Scientist: The target is a flavodoxin-like domain-containing protein from an unclassified Lachnoclostridium: MRICVIYESVTGNTRMLAEVIQKKYADMLTENPQEADVIFLGSWTDKGSFSEKMREQAEKIRGKKVFIFGTCGFGGSREYYERLFERAAALLDGSNEIIGHYYCQGKMPLSVKERYVFMLQEHPEDKRMQASLENFEEALTHPDQKDLDRLSELLDELKLA

The starting design is a 63-residue minibinder: MRILTEEEQKELLKVLKEYYGYEVKIRPYPGLMAYAYREDFPEPLAIAQLKPNGKFKIYNNEF

In silico complex, binder last:
Amino acid sequence: MRICVIYESVTGNTRMLAEVIQKKYADMLTENPQEADVIFLGSWTDKGSFSEKMREQAEKIRGKKVFIFGTCGFGGSREYYERLFERAAALLDGSNEIIGHYYCQGKMPLSVKERYVFMLQEHPEDKRMQASLENFEEALTHPDQKDLDRLSELLDELKLA
Amino acid sequence: MRILTEEEQKELLKVLKEYYGYEVKIRPYPGLMAYAYREDFPEPLAIAQLKPNGKFKIYNNEF
Repeated sequence: MRICVIYESVTGNTRMLAEVIQKKYADMLTENPQEADVIFLGSWTDKGSFSEKMREQAEKIRGKKVFIFGTCGFGGSREYYERLFERAAALLDGSNEIIGHYYCQGKMPLSVKERYVFMLQEHPEDKRMQASLENFEEALTHPDQKDLDRLSELLDELKLA
Repeated sequence: MRILTEEEQKELLKVLKEYYGYEVKIRPYPGLMAYAYREDFPEPLAIAQLKPNGKFKIYNNEF
């Protein structure tokens, strides 16, 4: 069995997940997607979906088993992660089989916090902006070891090794 | 600092619908800013600002 990991990472969050996958399947890796039986396809979150680069990669995949993974700065909603997964899954041609997925929170750049702080100065009582700042602070330590361990457990359940 | 006019807010809603592929809500802020949100989600999806060139800049903060 051959495994290919295809991903894009901007702030290092998605790379941390990709490295867990690569380490678990180190002896099975190929850099050529056409040689792979299983593709792990991962992206940071852009416009509520995969990045443009990763949308283009997803559309090229045919007849493979695919595991979808990603990161998002918003950590408070499992429902949102399912929406992210659904949008990523919709990119795949029907010849592919989706064998699993995993999303977790990831840290955001300081510029995100700076905008939240600026806006909160104007309306300190805004509950959504307060939640955003709290989420930013929570995200700083993510992906954390619990996130990585959960991914490792899901990979064990696939029984690919 | 001024707030987006009603017409500017209508244009922003159109831009955001094209950006996400579904309808979102906004809350305007001084400085020609607004955030985009959904009723069923506690955090803003993005922050937008009208720039001097007359176009909106969307700061997508999901990463």

How does it sit?

Colleague: The structures and the direction of each change in binding are computed, with no measurement to confirm them. The binder's R27, Y29, M33 and Y35 lie across the target's stretch from F118 to M129, while its F41 and E43 meet the target's F74. At the binder's tail, E62 reaches the target's G48, G73 and Y80, and F63 rests against W44, P109 and V112.

Scientist: What does R27L do?

Colleague: The modelled interaction gets weaker. In the binder's first strand, R27 forms salt bridges with the target's E125 and D126, whereas leucine finds no steady partner. That acidic loop probably favors a long, positive side chain.

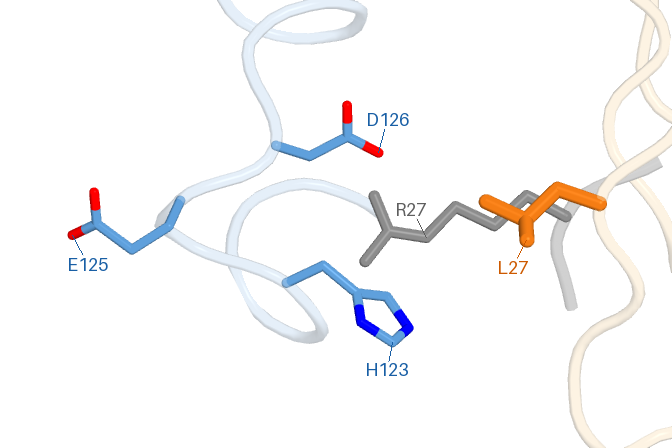
R27L is shown near the target's H123, E125 and D126, with the old side chain gray, the new one orange and target residues blue. Dashes in these pictures mark polar contacts in a single prediction; the discussion ignores those that don't recur across predictions.

Scientist: And P30Y, E62V and F63Y together?

Colleague: That design underperforms badly in silico. All are loop swaps. Y30 leans on the target's E122, which proline only grazed, and Y63 keeps its backbone bond to T45 but trades W44 for M108. V62 loses glutamate's hydrogen bonds to G48, G73 and Y80. That looks costly, though this design alone cannot assign blame.

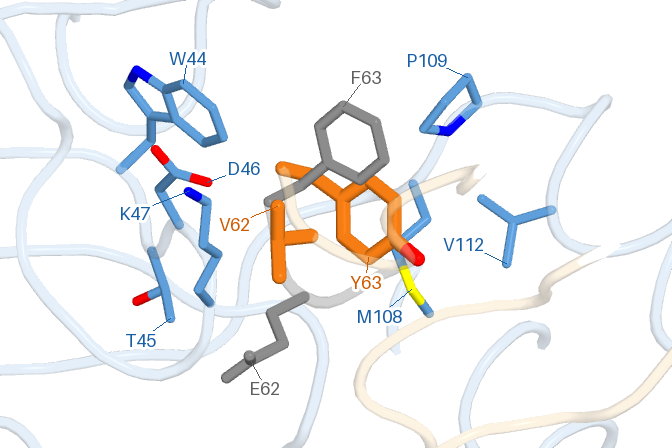
F63Y and E62V are shown with the target's W44, T45, D46, K47, M108, P109 and V112.

Scientist: What about E62R?

Colleague: The modelled interaction gets much weaker. Arginine lies against the target's W44, and the glutamate's hydrogen bonds and contacts with T45, F74 and Y80 disappear. A carboxylate can accept hydrogen bonds from a backbone amide and a tyrosine hydroxyl, a role that arginine is poorly equipped to fill.

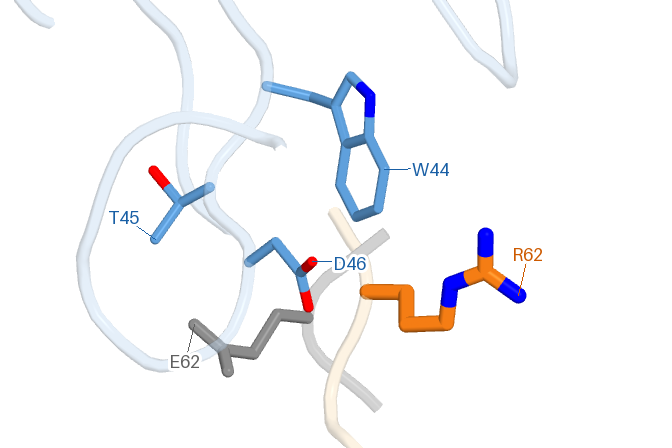
E62R is shown by the target's W44, T45 and D46, with the old binder laid onto the new pose.

Scientist: How does P30Y do alone?

Colleague: It performs about the same in silico, so the starting design remains the running best. Tyrosine adds contact and a backbone hydrogen bond with the target's E122, without evident benefit. It probably wasn't the main problem in the earlier combination.

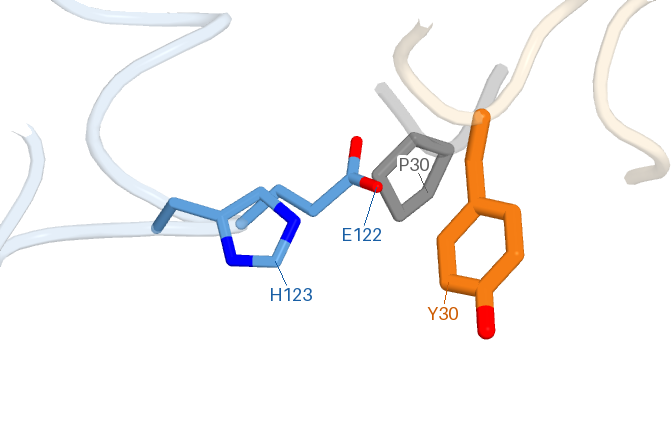
P30Y is shown beside the target's E122 and H123.

Scientist: What happens with P42E, P44E and L45I?

Colleague: The modelled interaction weakens. The binder's loop position 42 stays marginal, and E44 exchanges proline's contact with the target's R128 for a hydrogen bond to Y116. In the adjoining strand, I45 loses leucine's contact with Y80. Removing prolines may also loosen the loop, but these effects can't be separated.

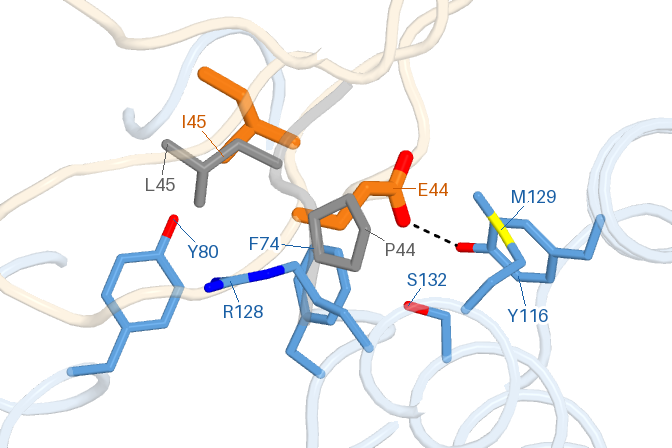
P44E and L45I are shown with the target's F74, Y80, Y116, R128, M129 and S132.

Scientist: And E62K?

Colleague: It underperforms in silico. Like arginine, lysine ends up against the target's W44, without the bonds to G48, G73 and Y80. Every replacement so far forfeits those bonds, which suggests that the site needs glutamate's reach and ability to accept them.

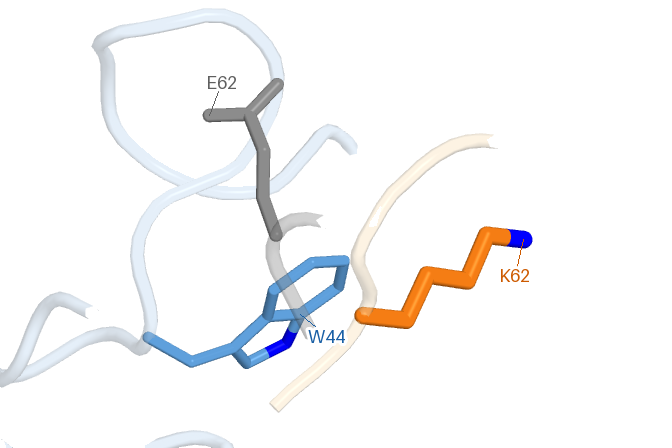
E62K is shown next to the target's W44, with the old binder laid onto the new pose.

Scientist: How about Y35L, R38M and Y59E?

Colleague: Together they weaken the modelled interaction. In the binder's second strand, L35 still touches the target's M119 and M129, but loses R128 and tyrosine's hydrogen bond to D126. In the loops, M38 removes a positive charge beside the target's R83, and E59 gains a salt bridge to R115. Both look helpful, so losing the tyrosine is a plausible, unproven cause.

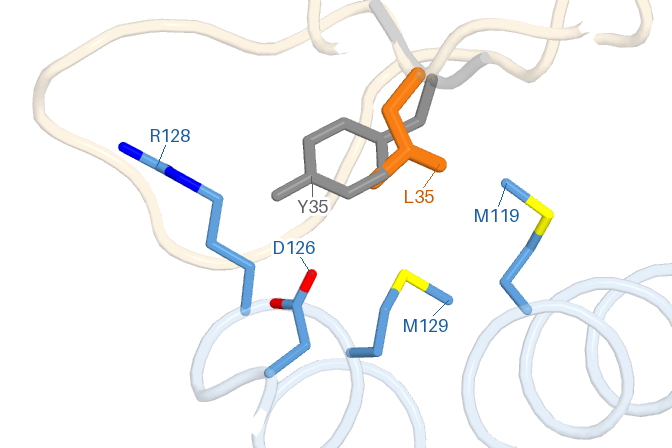
Y35L is shown among the target's M119, D126, R128 and M129.

Scientist: What does N60H do?

Colleague: The design underperforms in silico. In the binder's tail, asparagine only brushes the target's D46 and K47, and histidine just brushes K47. Nearby, the binder's E62 loses contact with Y80, and its F41 with F74. The bulkier ring may unsettle its neighbors.

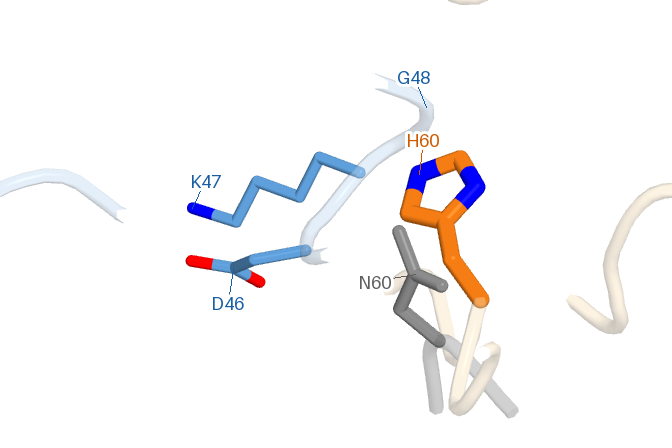
N60H is shown near the target's D46, K47 and G48.

Scientist: And N60S?

Colleague: The modelled interaction gets stronger, making this the running best. Serine hydrogen-bonds to the backbone of the target's K47, and the binder's I58 now rests against that lysine too. A small hydroxyl side chain seems to fit where asparagine and histidine make little contact.

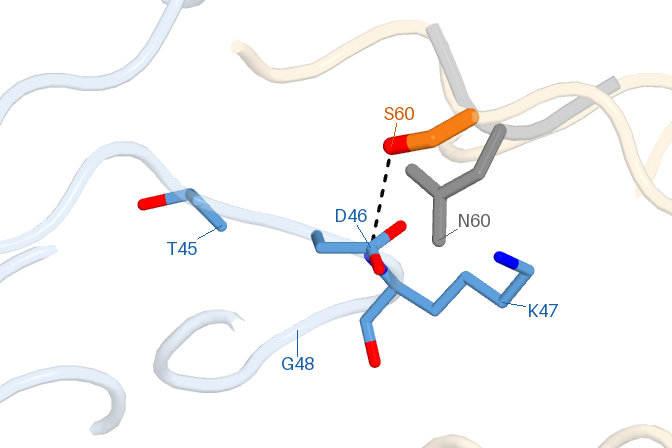
N60S is shown with the target's T45, D46, K47 and G48.

Scientist: With S60 in place, what about Y20M, Y29F and D40N?

Colleague: The modelled interaction is weaker. In the binder's helix, M20 keeps a backbone bond to the target's R87 but loses K47 and G48. F29, lacking a hydroxyl, gives up the hydrogen bond to D126, as well as contact with E122. In the loop, N40 removes a negative charge near the target's E79. Any relief there appears outweighed, though no single swap can be blamed.

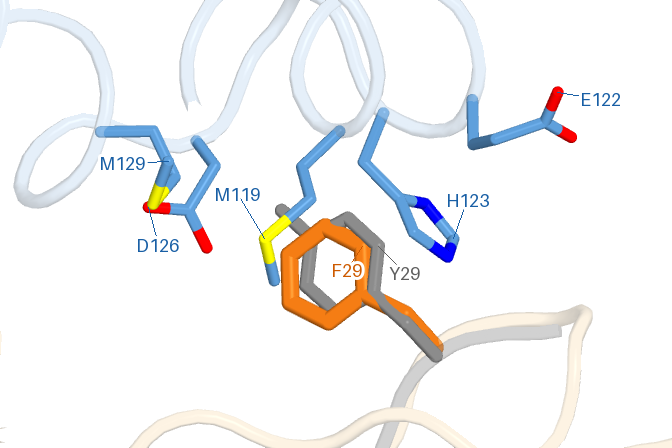
Y29F is shown with the target's M119, E122, H123, D126 and M129.

Scientist: What about R38Y?

Colleague: It underperforms the running best by a wide margin in silico. That is surprising, since tyrosine removes the like-charge pairing with the target's R83, hydrogen-bonds to it and touches Y80. However, position 38 loses its backbone bond to R128, and the binder's R27 loses its salt bridge to E125. The local contacts don't readily explain so large a drop.

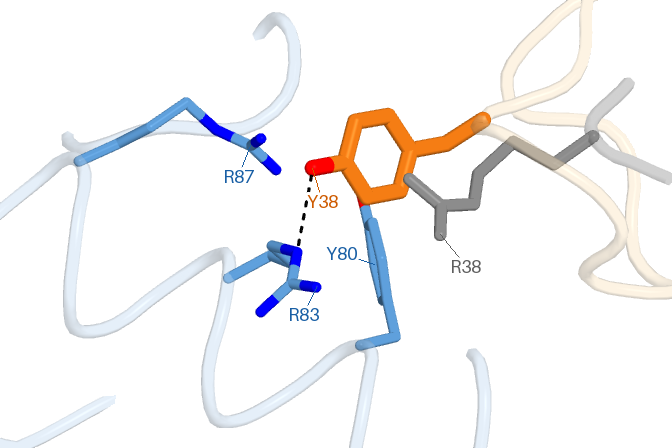
R38Y is shown beside the target's Y80, R83 and R87.

Scientist: And E43F?

Colleague: This design outperforms the running best in silico and replaces it. The loop glutamate already touches the target's F74, S132 and N135; phenylalanine keeps those and adds A131. An aromatic ring probably suits the nonpolar F74 and A131 better than a charge does. Elsewhere, the binder's Y19 gains bonds to the backbone of D46 and K47, while its Y20 loses its hold.

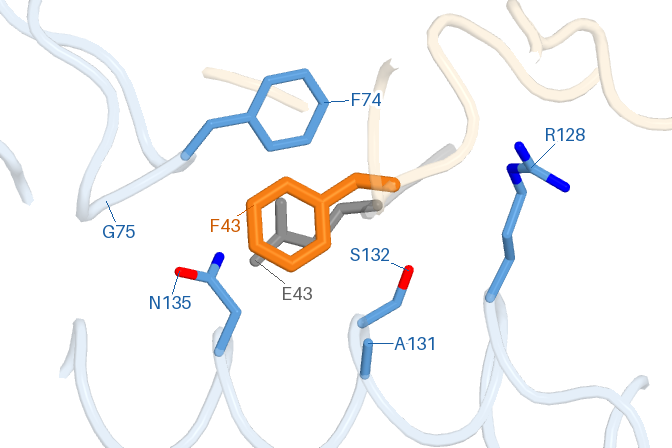
E43F is shown with the target's F74, G75, R128, A131, S132 and N135.

Scientist: On top of S60 and F43, what do Y29L, Y35D and P42K do?

Colleague: The modelled interaction becomes far weaker. L29 retains only the target's M119, D35 retains M129, and K42 picks up A131. Both tyrosine hydrogen bonds to the target's D126 vanish, and D35 puts a negative charge beside it. Repulsion and lost ring contacts are likely contributors, though their shares are unknown.

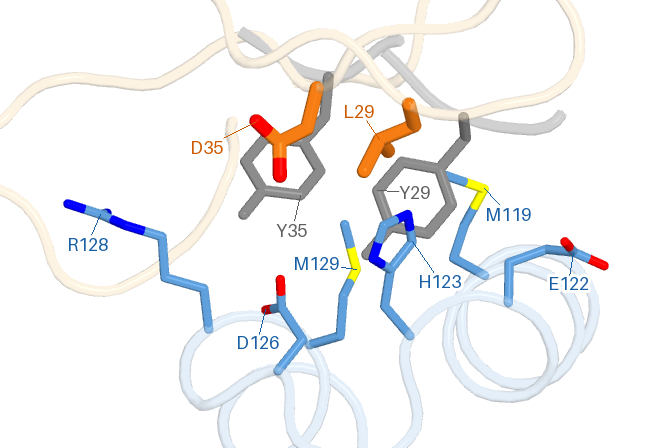
Y29L and Y35D are shown with the target's M119, E122, H123, D126, R128 and M129.

Scientist: How about Y20D, P44V and A46L?

Colleague: They strengthen the modelled interaction, and all carry forward into the running best. Where Y20 had become marginal, aspartate forms a salt bridge and a backbone bond with the target's R87. V44 keeps R128, adds M129 and S132, and offers S132 a backbone hydrogen bond, perhaps through the amide hydrogen that proline lacks. In the third strand, L46 reaches the target's K47, which alanine did not. The credit belongs to the set.

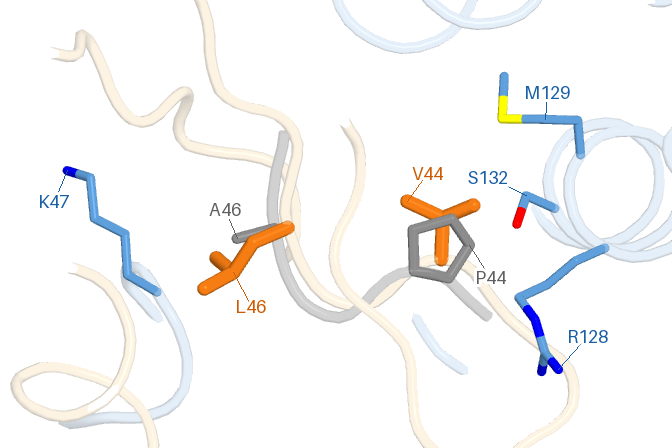
P44V and A46L are shown with the target's K47, R128, M129 and S132.

Scientist: What does I58K do?

Colleague: In silico, it underperforms severely. Isoleucine, in the binder's fourth strand, lies against the target's K47, while lysine has no lasting contact. The pose shifts, and the binder's D20 loses R87. A positive charge replacing a nonpolar surface beside K47 may cause repulsion, or it may disturb the binder's own fold.

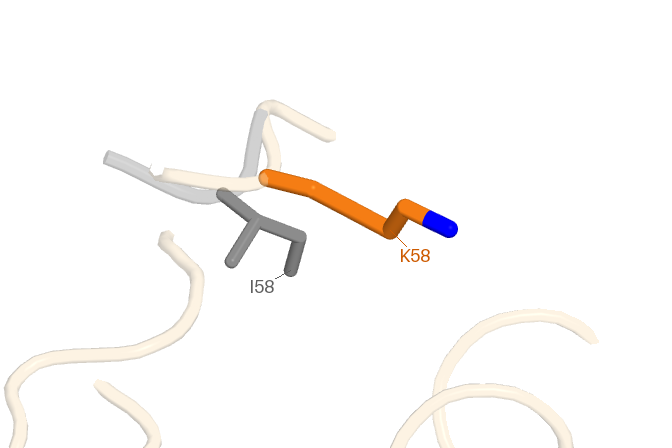
I58K is shown with the old binder laid onto the new pose and no target residue close enough to draw.

Scientist: And F63Y by itself?

Colleague: The modelled interaction is essentially unchanged, so F63 stays. Either ring touches the target's V10, T11, W44, P109 and V112, with the same backbone bonds to N13, T45 and T71. The hydroxyl seems tolerated but unused. Together with P30Y alone, this points to E62V in the earlier combination, although the background now differs.

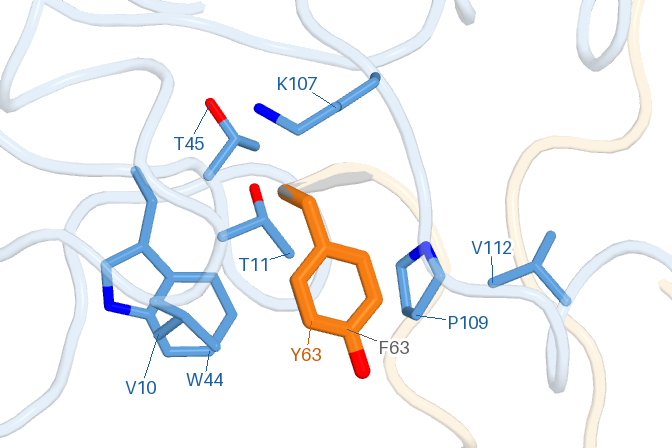
F63Y is shown with the target's V10, T11, W44, T45, K107, P109 and V112.

Scientist: Which design is best overall?

Colleague: The one carrying Y20D, E43F, P44V, A46L and N60S. It far outperforms the start in silico, and its interface is predicted with confidence: MRILTEEEQKELLKVLKEYDGYEVKIRPYPGLMAYAYREDFPFVLLIAQLKPNGKFKIYSNEF

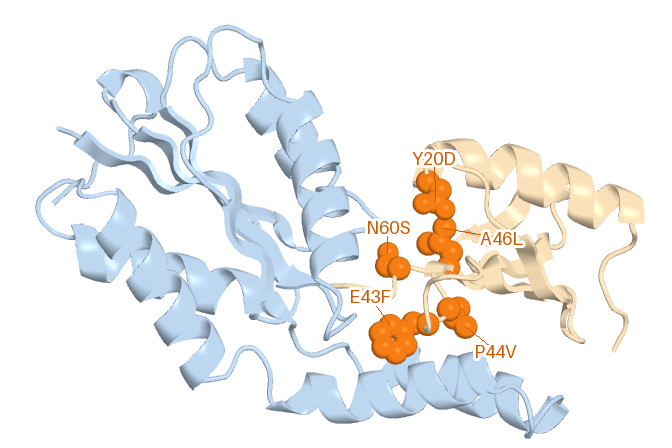
The final complex is shown with the target pale blue, the binder pale orange and side chains that differ from the start as orange spheres.

Scientist: So what does this target want from a binder?

Colleague: At the binder's tail, the predictions favor a small hydroxyl at 60, glutamate at 62 to bond with the target's G48 and Y80, and an aromatic ring at 63. They favor arginine at 27 facing the target's acidic loop, nonpolar isoleucine at 58 beside its K47, and phenylalanine at 43 against its F74.

From combined swaps, and so less certainly, they favor keeping tyrosines at 29 and 35 for the target's D126, and pairing aspartate at 20, opposite its R87, with valine at 44 and leucine at 46. They disfavor positive charges at the binder's 58 and 62, histidine at 60, tyrosine in place of R38, and probably a negative charge beside the target's D126.